# Substitutions in an antibody Fv against a molybdopterin synthase subunit

The target is the molybdopterin synthase sulfur carrier subunit from Ogataea: MVAVAIEYFGPAKTYTNGVAHERVELTEPATLNTLIQHVGRSYSSEFAQYIVSSCGVVVNEDYVETERIGIEFFGKNIALQSGDVVGIIPPVSSG

The starting Fv is: VH: EVQLVESGGGLVQPGGSLRLSCAASGLTSSLYYMSWVRQAPGKGLEWVSVFVYDGAGANADSVKGRFTISRDNSKNTLYLQMNSLRAEDTAVYYCARHNEYDAMDVWGQGTTVTVSS VL: DIQMTQSPSSLSASVGDRVTITCRASQSIYSSLNWYQQKPGKAPKLLIYAASSLESGVPSRFSGSGSGTDFTLTISSLQPEDFAIYYCQEDGVYSYTETFGPGTKVDIK

The predicted pose of the binder on its target:
């Protein structure tokens, strides 16, 4: 099991019912892809799609560059380790 | 221990510009929000602007189009560029850091901006 | 677009009194509500986050409760250092924008 933290910023919290921070345990192999799929199962597939299509994603303060073709491809090659922090940063809409 | 120190306040005429700085020390991560919150004399707290990460953030409607928030990560310094200043912008401006629950758990001591003829 | 109100706008109380302050949001903000204390000439200080979680170093006489639209800050036994203004604040659930309540002043009776 790989234990990571995920942080939801701004309007992402609409999908999480106000949850800004949580810890997630992932079965190995743990990747950003498996984390986002876990988020989709925990909250909604709509949220997972929103993250993949529209949000900036940061792992340990570094923006992730990955294919945004769909949930099944997003972050497949980005391994996660215990203690990693993943940030979900929606685009600025009407702020 | 995290500390925030604001600077750059002063007296300015209406229509003028001013840049506020917030120097941060003791930060262990740059993922947390940082905000500017102001307080006019004898008034309550008013959120002004938030910077989340590289280009993400928001401004209050009262300052939209006039104020620009930015951060220099190499200096751990948050900036507020204030243009087209008005008398109602007169306030103490606080810099604050948000924790992982989005609460402002660290505040600076404030810097005073006075917009007057 | 969240509107925040607080009640009462001010109150007078004696040392040892139980003090209750309420905060109302114009729509549900779940538990994304923070409470701050501000003394004259000082920066605000975080007391309560996530509606009911006590910030480290804050005395246990402070407590928060509520969810959705209605929230309460309680001081179980008022101390001399607790005379201040108390603000609630929603922390950007629907957008990056954030809103403070108008404040509640707690004065010496």
């Amino acid at each position: 099991m790989v234990a990571v933290a995920i942080e939801y910023f701004g309007p992402a919290k609409t999908y999480t019912n106000g949850v800004a921070h949580e810890r997630v345990e992932l079965t190995e192999p743990a990747t950003l892809n498996t984390l986002i799929q876990h988020v989709g199962r925990s909250y909604s597939s709509e949220f997972a799609q929103y993250i993949v299509s529209s949000c900036g994603v940061v792992v340990n303060e570094d923006y992730v560059e990955t294919e945004r073709i769909g949930i099944e491809f997003f972050g497949k090659n980005i391994a996660l380790q215990s203690g990693d922090v993943v940030g979900i940063i929606p685009p600025v809409s009407s702020g | 221990e995290v500390q925030l120190v604001e600077s750059g306040g002063g007296l300015v005429q209406p229509g003028g510009s001013l840049r506020l700085s917030c120097a941060a020390s003791g930060l262990t991560s740059s993922l947390y929000y940082m905000s500017w919150v102001r307080q006019a004399p004898g008034k309550g707290l008013e959120w002004v602007s938030v910077f989340v990460y590289d280009g993400a953030g928001a401004n209050a409607d009262s300052v939209k189009g006039r104020f620009t928030i930015s951060r220099d990560n190499s200096k751990n310094t948050l900036y507020l560029q204030m243009n087209s200043l008005r008398a109602e912008d007169t306030a103490v401006y606080y810099c604050a850091r948000h924790n992982e629950y989005d609460a402002m758990d660290v505040w600076g001591q404030g810097t005073t901006v006075t917009v007057s003829s | 677009d969240i509107q925040m109100t607080q009640s009462p706008s001010s109150l007078s109380a004696s040392v040892g009194d139980r003090v209750t302050i309420t905060c109302r949001a114009s729509q549900s903000i779940y538990s994304s509500l923070n409470w701050y204390q501000q003394k004259p000439g000082k920066a605000p200080k975080l007391l309560i986050y996530a509606a009911s979680s006590l910030e480290s170093g804050v005395p246990s006489r402070f407590s928060g409760s509520g969810s959705g639209t209605d929230f309460t800050l309680t001081i179980s036994s008022l101390q001399p250092e607790d005379f201040a203004i108390y603000y609630c604040q929603e922390d950007g659930v629907y957008s990056y924008t954030e809103t403070f309540g108008p404040g509640t002043k707690v004065d010496i009776k």

Binder residues are marked HC (heavy chain) or LC (light chain), and unmarked residues belong to the target. Numbering is sequential along each chain.

The site includes strand residues E7, F9, H21, V58 and I89, helical residues P11, K13 and T14, and loop residues such as G18, E61, Y63, P90 and V92. Every structure and effect on binding here comes from computation, not experiment. Each variant is compared with the baseline, the best design so far.

## LC V93G

LC V93, in CDR-L3, rests against K13 and hydrogen-bonds through its backbone to T14. With glycine here, is binding up, down or flat?

Prediction: Down sharply. No reliable pose emerges. A second glycine beside LC G92 may leave the loop too flexible.

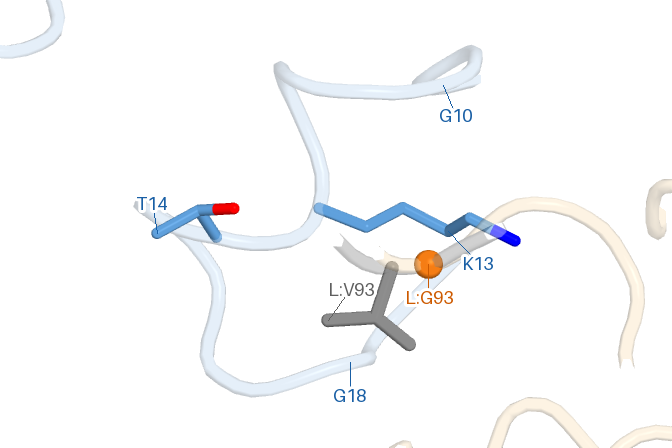
LC V93G near target K13 and T14, with the old side chain gray, the new residue orange and target residues blue. Here and below, any dashes link polar atoms that lie close in one sampled model; the text follows the consensus of the predictions, so the two can differ.

## HC L31S

HC L31, in CDR-H1, lies against V58 and E61. Following a change to serine, how does the variant compare with the baseline?

Prediction: It binds comparably. Serine only grazes F9 and E61, but HC E100 gains contact with E7 and HC Y101 hydrogen-bonds to H21, perhaps compensating. Leucine stays.

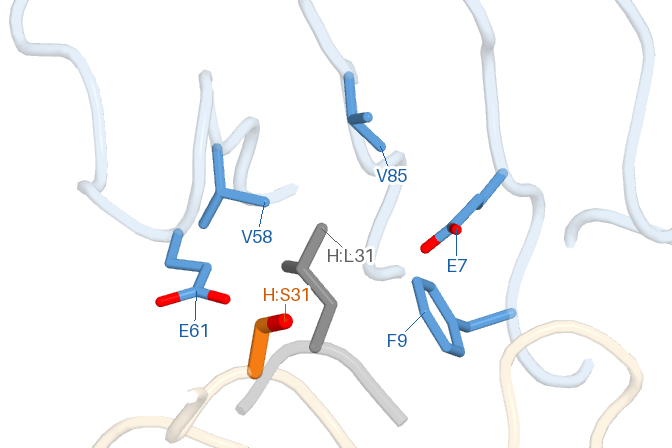
HC L31S near target F9, V58 and E61.

## LC S95P

LC S95, in CDR-L3, just brushes G10 and P11. Can proline go here without costing binding?

Prediction: No, binding likely drops steeply. The complex cannot be modelled with confidence. Since serine contributes little contact, proline's constrained backbone probably distorts the loop.

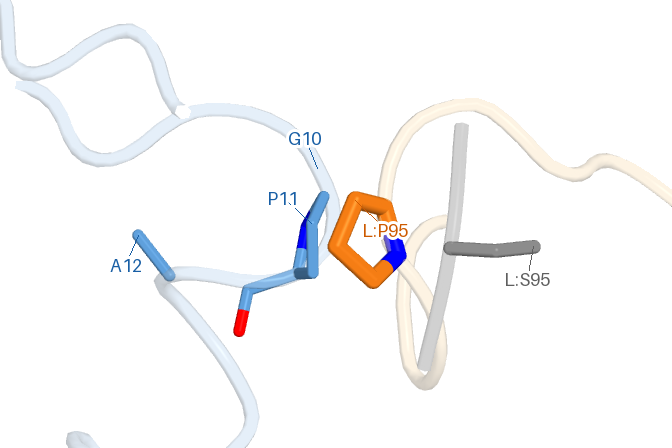
LC S95P laid onto the earlier pose, near target G10 and P11.

## HC Y32R

HC Y32, in CDR-H1, has no consistent contact with the target. Does arginine help or hurt?

Prediction: It helps. Arginine forms a salt bridge with E7, and this charge pairing plausibly drives the gain. Backbone hydrogen bonds also shift: HC D54 gains one to Y63 and LC G92 one to K13, while LC V93 loses its bond to T14. HC Y32R joins the baseline.

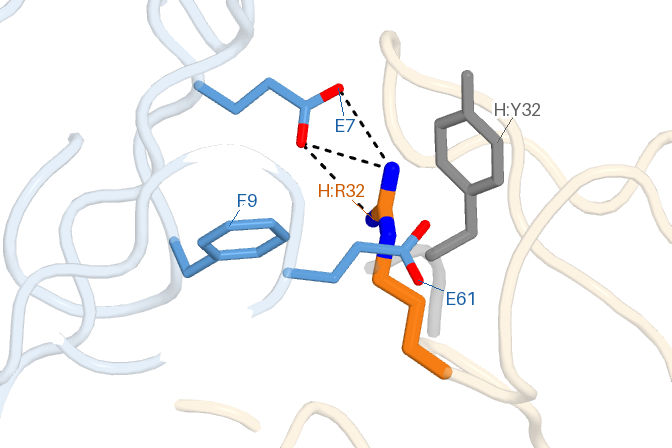
HC Y32R near target E7, F9 and E61, with the old binder laid onto the new pose.

## HC G55D

HC G55, in CDR-H2, scarcely reaches V92. Is the aspartate variant an improvement over the baseline?

Prediction: No, it is on par. Aspartate meets Y63 and hydrogen-bonds to it through the backbone. The cost of drawing a carboxylate out of water may cancel those gains, and the substitution is not kept.

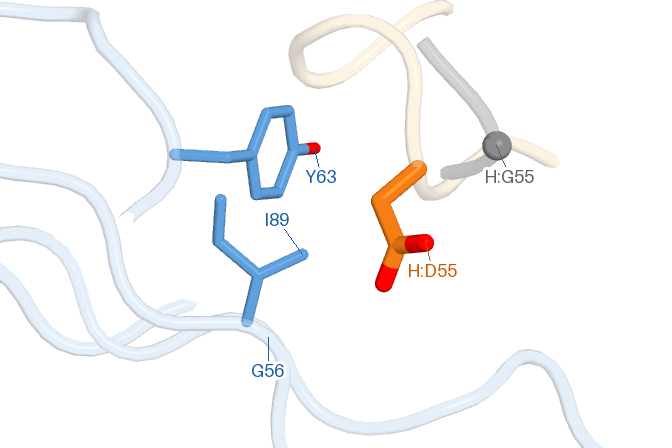
HC G55D near target Y63 and I89.

## LC S32F

LC S32, in CDR-L1, hydrogen-bonds to the backbone of G18. Is the phenylalanine variant a stronger or weaker binder than the baseline?

Prediction: Much weaker. It finds no dependable pose. The ring cannot replace the hydroxyl's bond and is probably too bulky so near the target backbone.

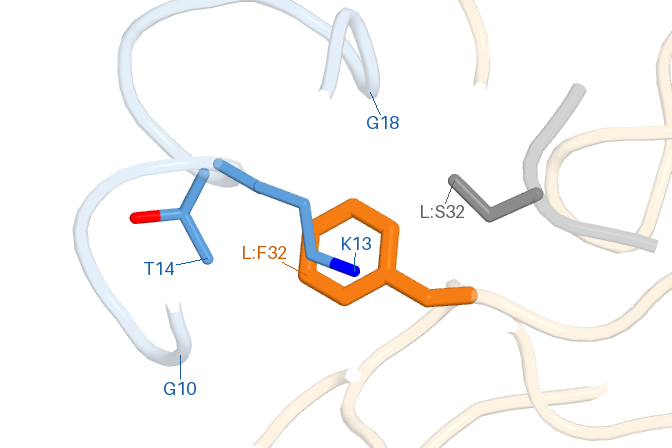
LC S32F near target K13, T14 and G18.

## LC S32G

Glycine instead removes the LC S32 side chain that bonds to G18. Is binding up, down or flat?

Prediction: Down. Glycine makes no lasting contact, and LC G92 loses its backbone bond to K13. Small size alone seems insufficient, which suggests that the hydroxyl matters. Serine stays.

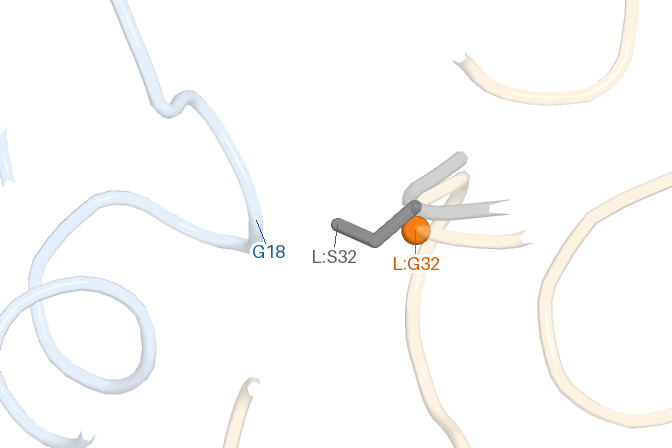
LC S32G near target G18.

## LC Y96I

LC Y96, in CDR-L3, nestles among F9, G10, P11, P90 and V92 and hydrogen-bonds to the P90 backbone. With isoleucine here, how does the variant compare with the baseline?

Prediction: It binds far worse. No convincing pose is found. A shorter, branched side chain presumably replaces neither the ring's broad surface nor its polar tip.

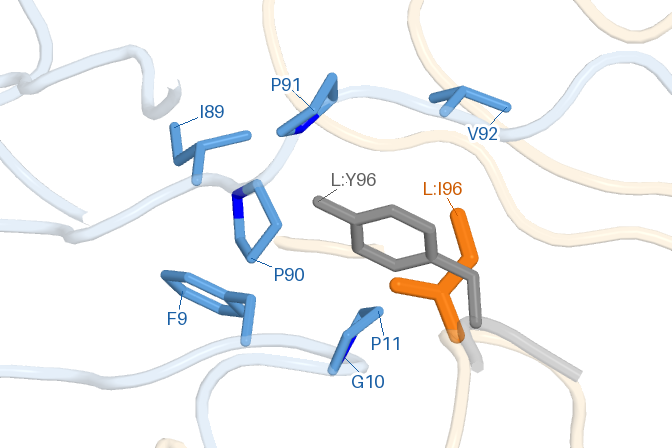
LC Y96I laid onto the earlier pose, near target F9, P90 and V92.

## HC G55V

HC G55 offers only a glancing contact with V92. Can valine go here without costing binding?

Prediction: Yes, binding should improve. Valine settles against Y63 and I89, and HC V52 also reaches I89. Covering this patch with a nonpolar group, where aspartate brings a charge, apparently outweighs the losses: the HC S30 backbone bond to E61, and the HC Y53 packing and HC D54 backbone bond with Y63. HC G55V joins the baseline.

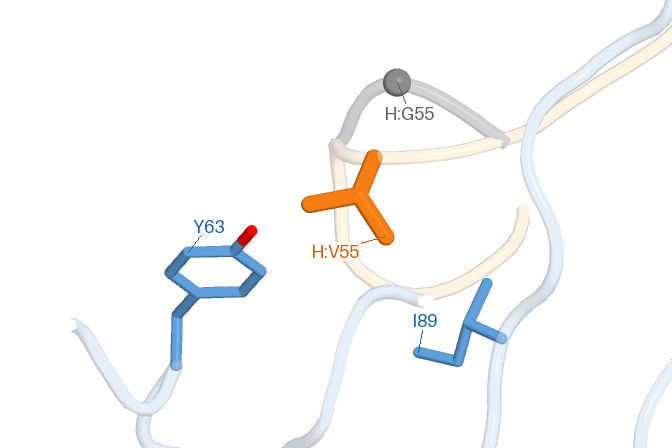
HC G55V near target Y63 and I89.

## HC E100D

HC E100, in CDR-H3, leans on H21. Does shortening it to aspartate help or hurt?

Prediction: Neither. Aspartate preserves the H21 contact, which may be enough here. Its negative charge sits near that of E7 without an evident net penalty. Glutamate stays.

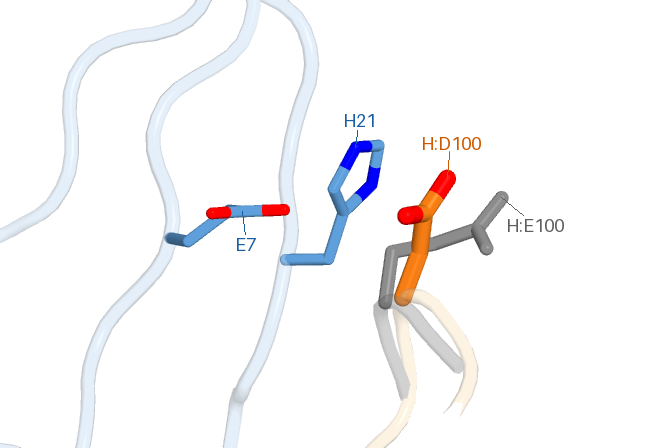
HC E100D near target E7 and H21.

## LC V93F

In the current baseline, LC V93 only skims G10, P11, K13 and T14. Is the phenylalanine variant an improvement?

Prediction: No, it is a step backward. The ring presses against K13, T14 and G18, but LC Y30 loses contact with G18 and LC G92 loses its bond to K13. Taken with the glycine result, this suggests that valine supports the loop without crowding its neighbours.

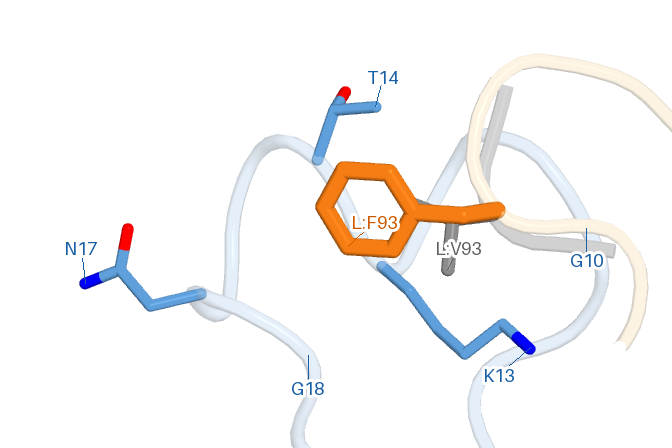
LC V93F near target K13, T14 and G18.

## LC D91Q

LC D91, in CDR-L3, holds K13 through a salt bridge and a backbone hydrogen bond. Is the glutamine variant stronger or weaker than the baseline?

Prediction: Neither, it is about on par. The backbone bond survives while the salt bridge goes, so that charge pair seems to add little overall. The baseline is unchanged.

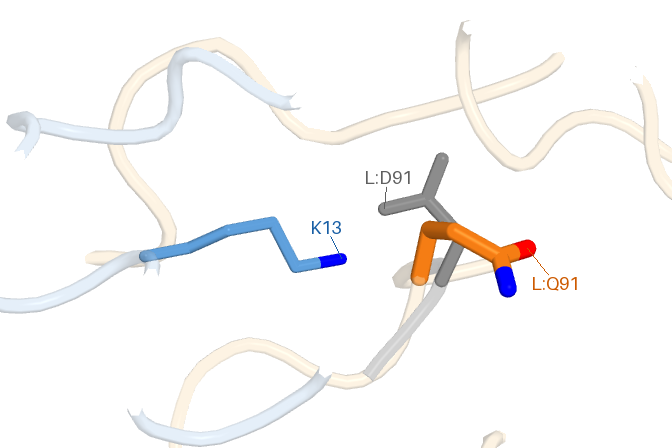
LC D91Q near target K13.

## HC V55F

HC V55 sits against Y63 and I89. With phenylalanine here, is binding up, down or flat?

Prediction: Flat. The ring covers I89 and V92, HC D54 picks up Y63, and HC V52 loses I89. This looks like an even exchange of hydrophobic contacts, and valine stays.

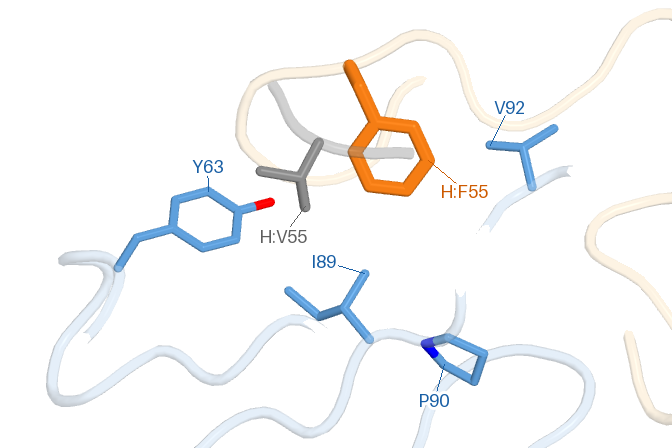
HC V55F near target Y63, I89 and V92.

## LC Y96H

LC Y96 spans F9, G10, P11, P90 and V92 and bonds to the P90 backbone. Following a change to histidine, how does the variant compare with the baseline?

Prediction: It binds worse. Histidine keeps the hydrogen bond but packs against only F9 and V92. A new bond from HC Y53 to E7 does not make up the difference, so tyrosine's larger surface probably matters.

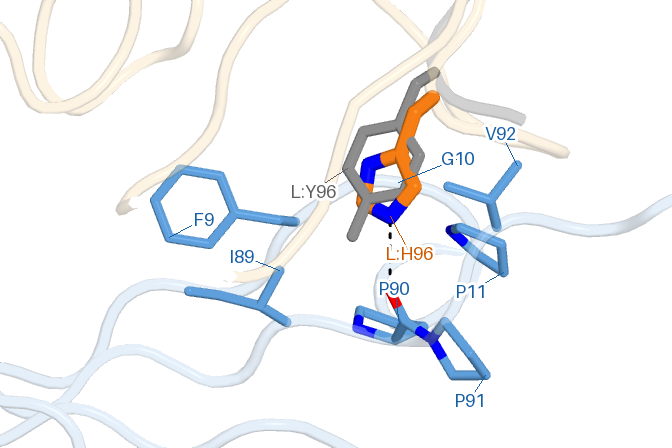
LC Y96H near target F9, P90 and V92.

## HC Y101G

HC Y101, in CDR-H3, rests on H21. Can glycine replace it without costing binding?

Prediction: Yes, binding should hold steady. Glycine merely grazes A20, and the contacts do not explain why losing the ring costs so little. The baseline keeps tyrosine.

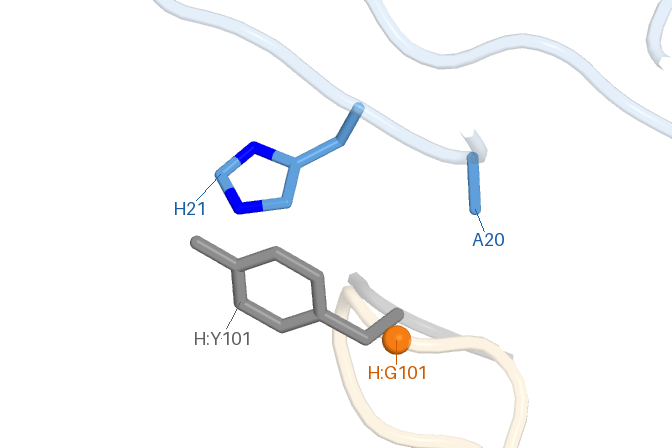
HC Y101G near target A20 and H21.

## HC D102H

HC D102, in CDR-H3, forms a salt bridge with K13. Does histidine help or hurt?

Prediction: It helps. Histidine hydrogen-bonds to E7 and K13 and fits against both, as well as F9 and A20, although LC Y96 loses contact with P11. A ring that can both donate and accept hydrogen bonds plausibly suits this mixed-charge patch better than a carboxylate does. HC D102H joins the baseline.

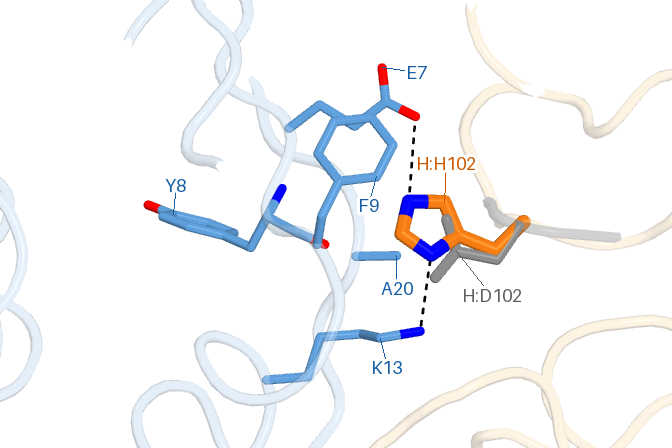
HC D102H near target E7, F9, K13 and A20.

## The resulting design

The best design carries HC Y32R, HC G55V and HC D102H: VH: EVQLVESGGGLVQPGGSLRLSCAASGLTSSLRYMSWVRQAPGKGLEWVSVFVYDVAGANADSVKGRFTISRDNSKNTLYLQMNSLRAEDTAVYYCARHNEYHAMDVWGQGTTVTVSS VL: DIQMTQSPSSLSASVGDRVTITCRASQSIYSSLNWYQQKPGKAPKLLIYAASSLESGVPSRFSGSGSGTDFTLTISSLQPEDFAIYYCQEDGVYSYTETFGPGTKVDIK

It is predicted to bind far better than the starting Fv, and its interface is modelled with confidence.

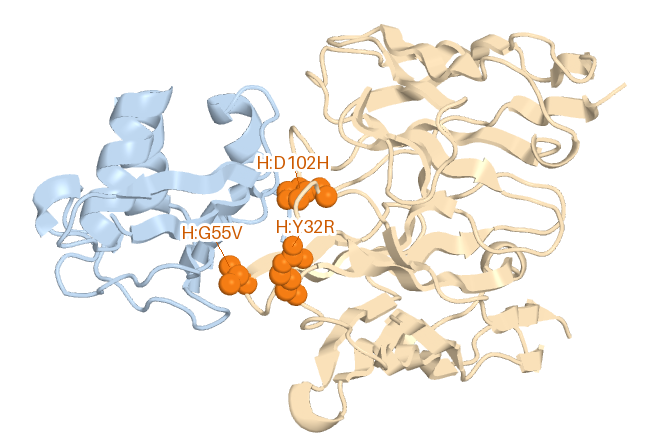
The final complex, with the target pale blue, the binder pale orange and the substituted side chains as orange spheres.

## What this target wants

On the heavy chain, the predictions favor arginine at HC 32 opposite E7, histidine at HC 102 bridging E7 and K13, and a hydrophobic side chain at HC 55 over I89, where valine and phenylalanine do about equally well. HC Y33, HC V52 and HC Y53 cover F9, though no variant tests them.

On the light chain, they favor tyrosine at LC 96 for broad packing and a bond to P90, serine at LC 32 for its bond to G18, and the moderate bulk of valine at LC 93. HC 31, HC 100, HC 101 and LC 91 each tolerate the one substitution tried.

The predictions argue against glycine or phenylalanine at LC 32 and LC 93, proline at LC 95, and smaller side chains at LC 96.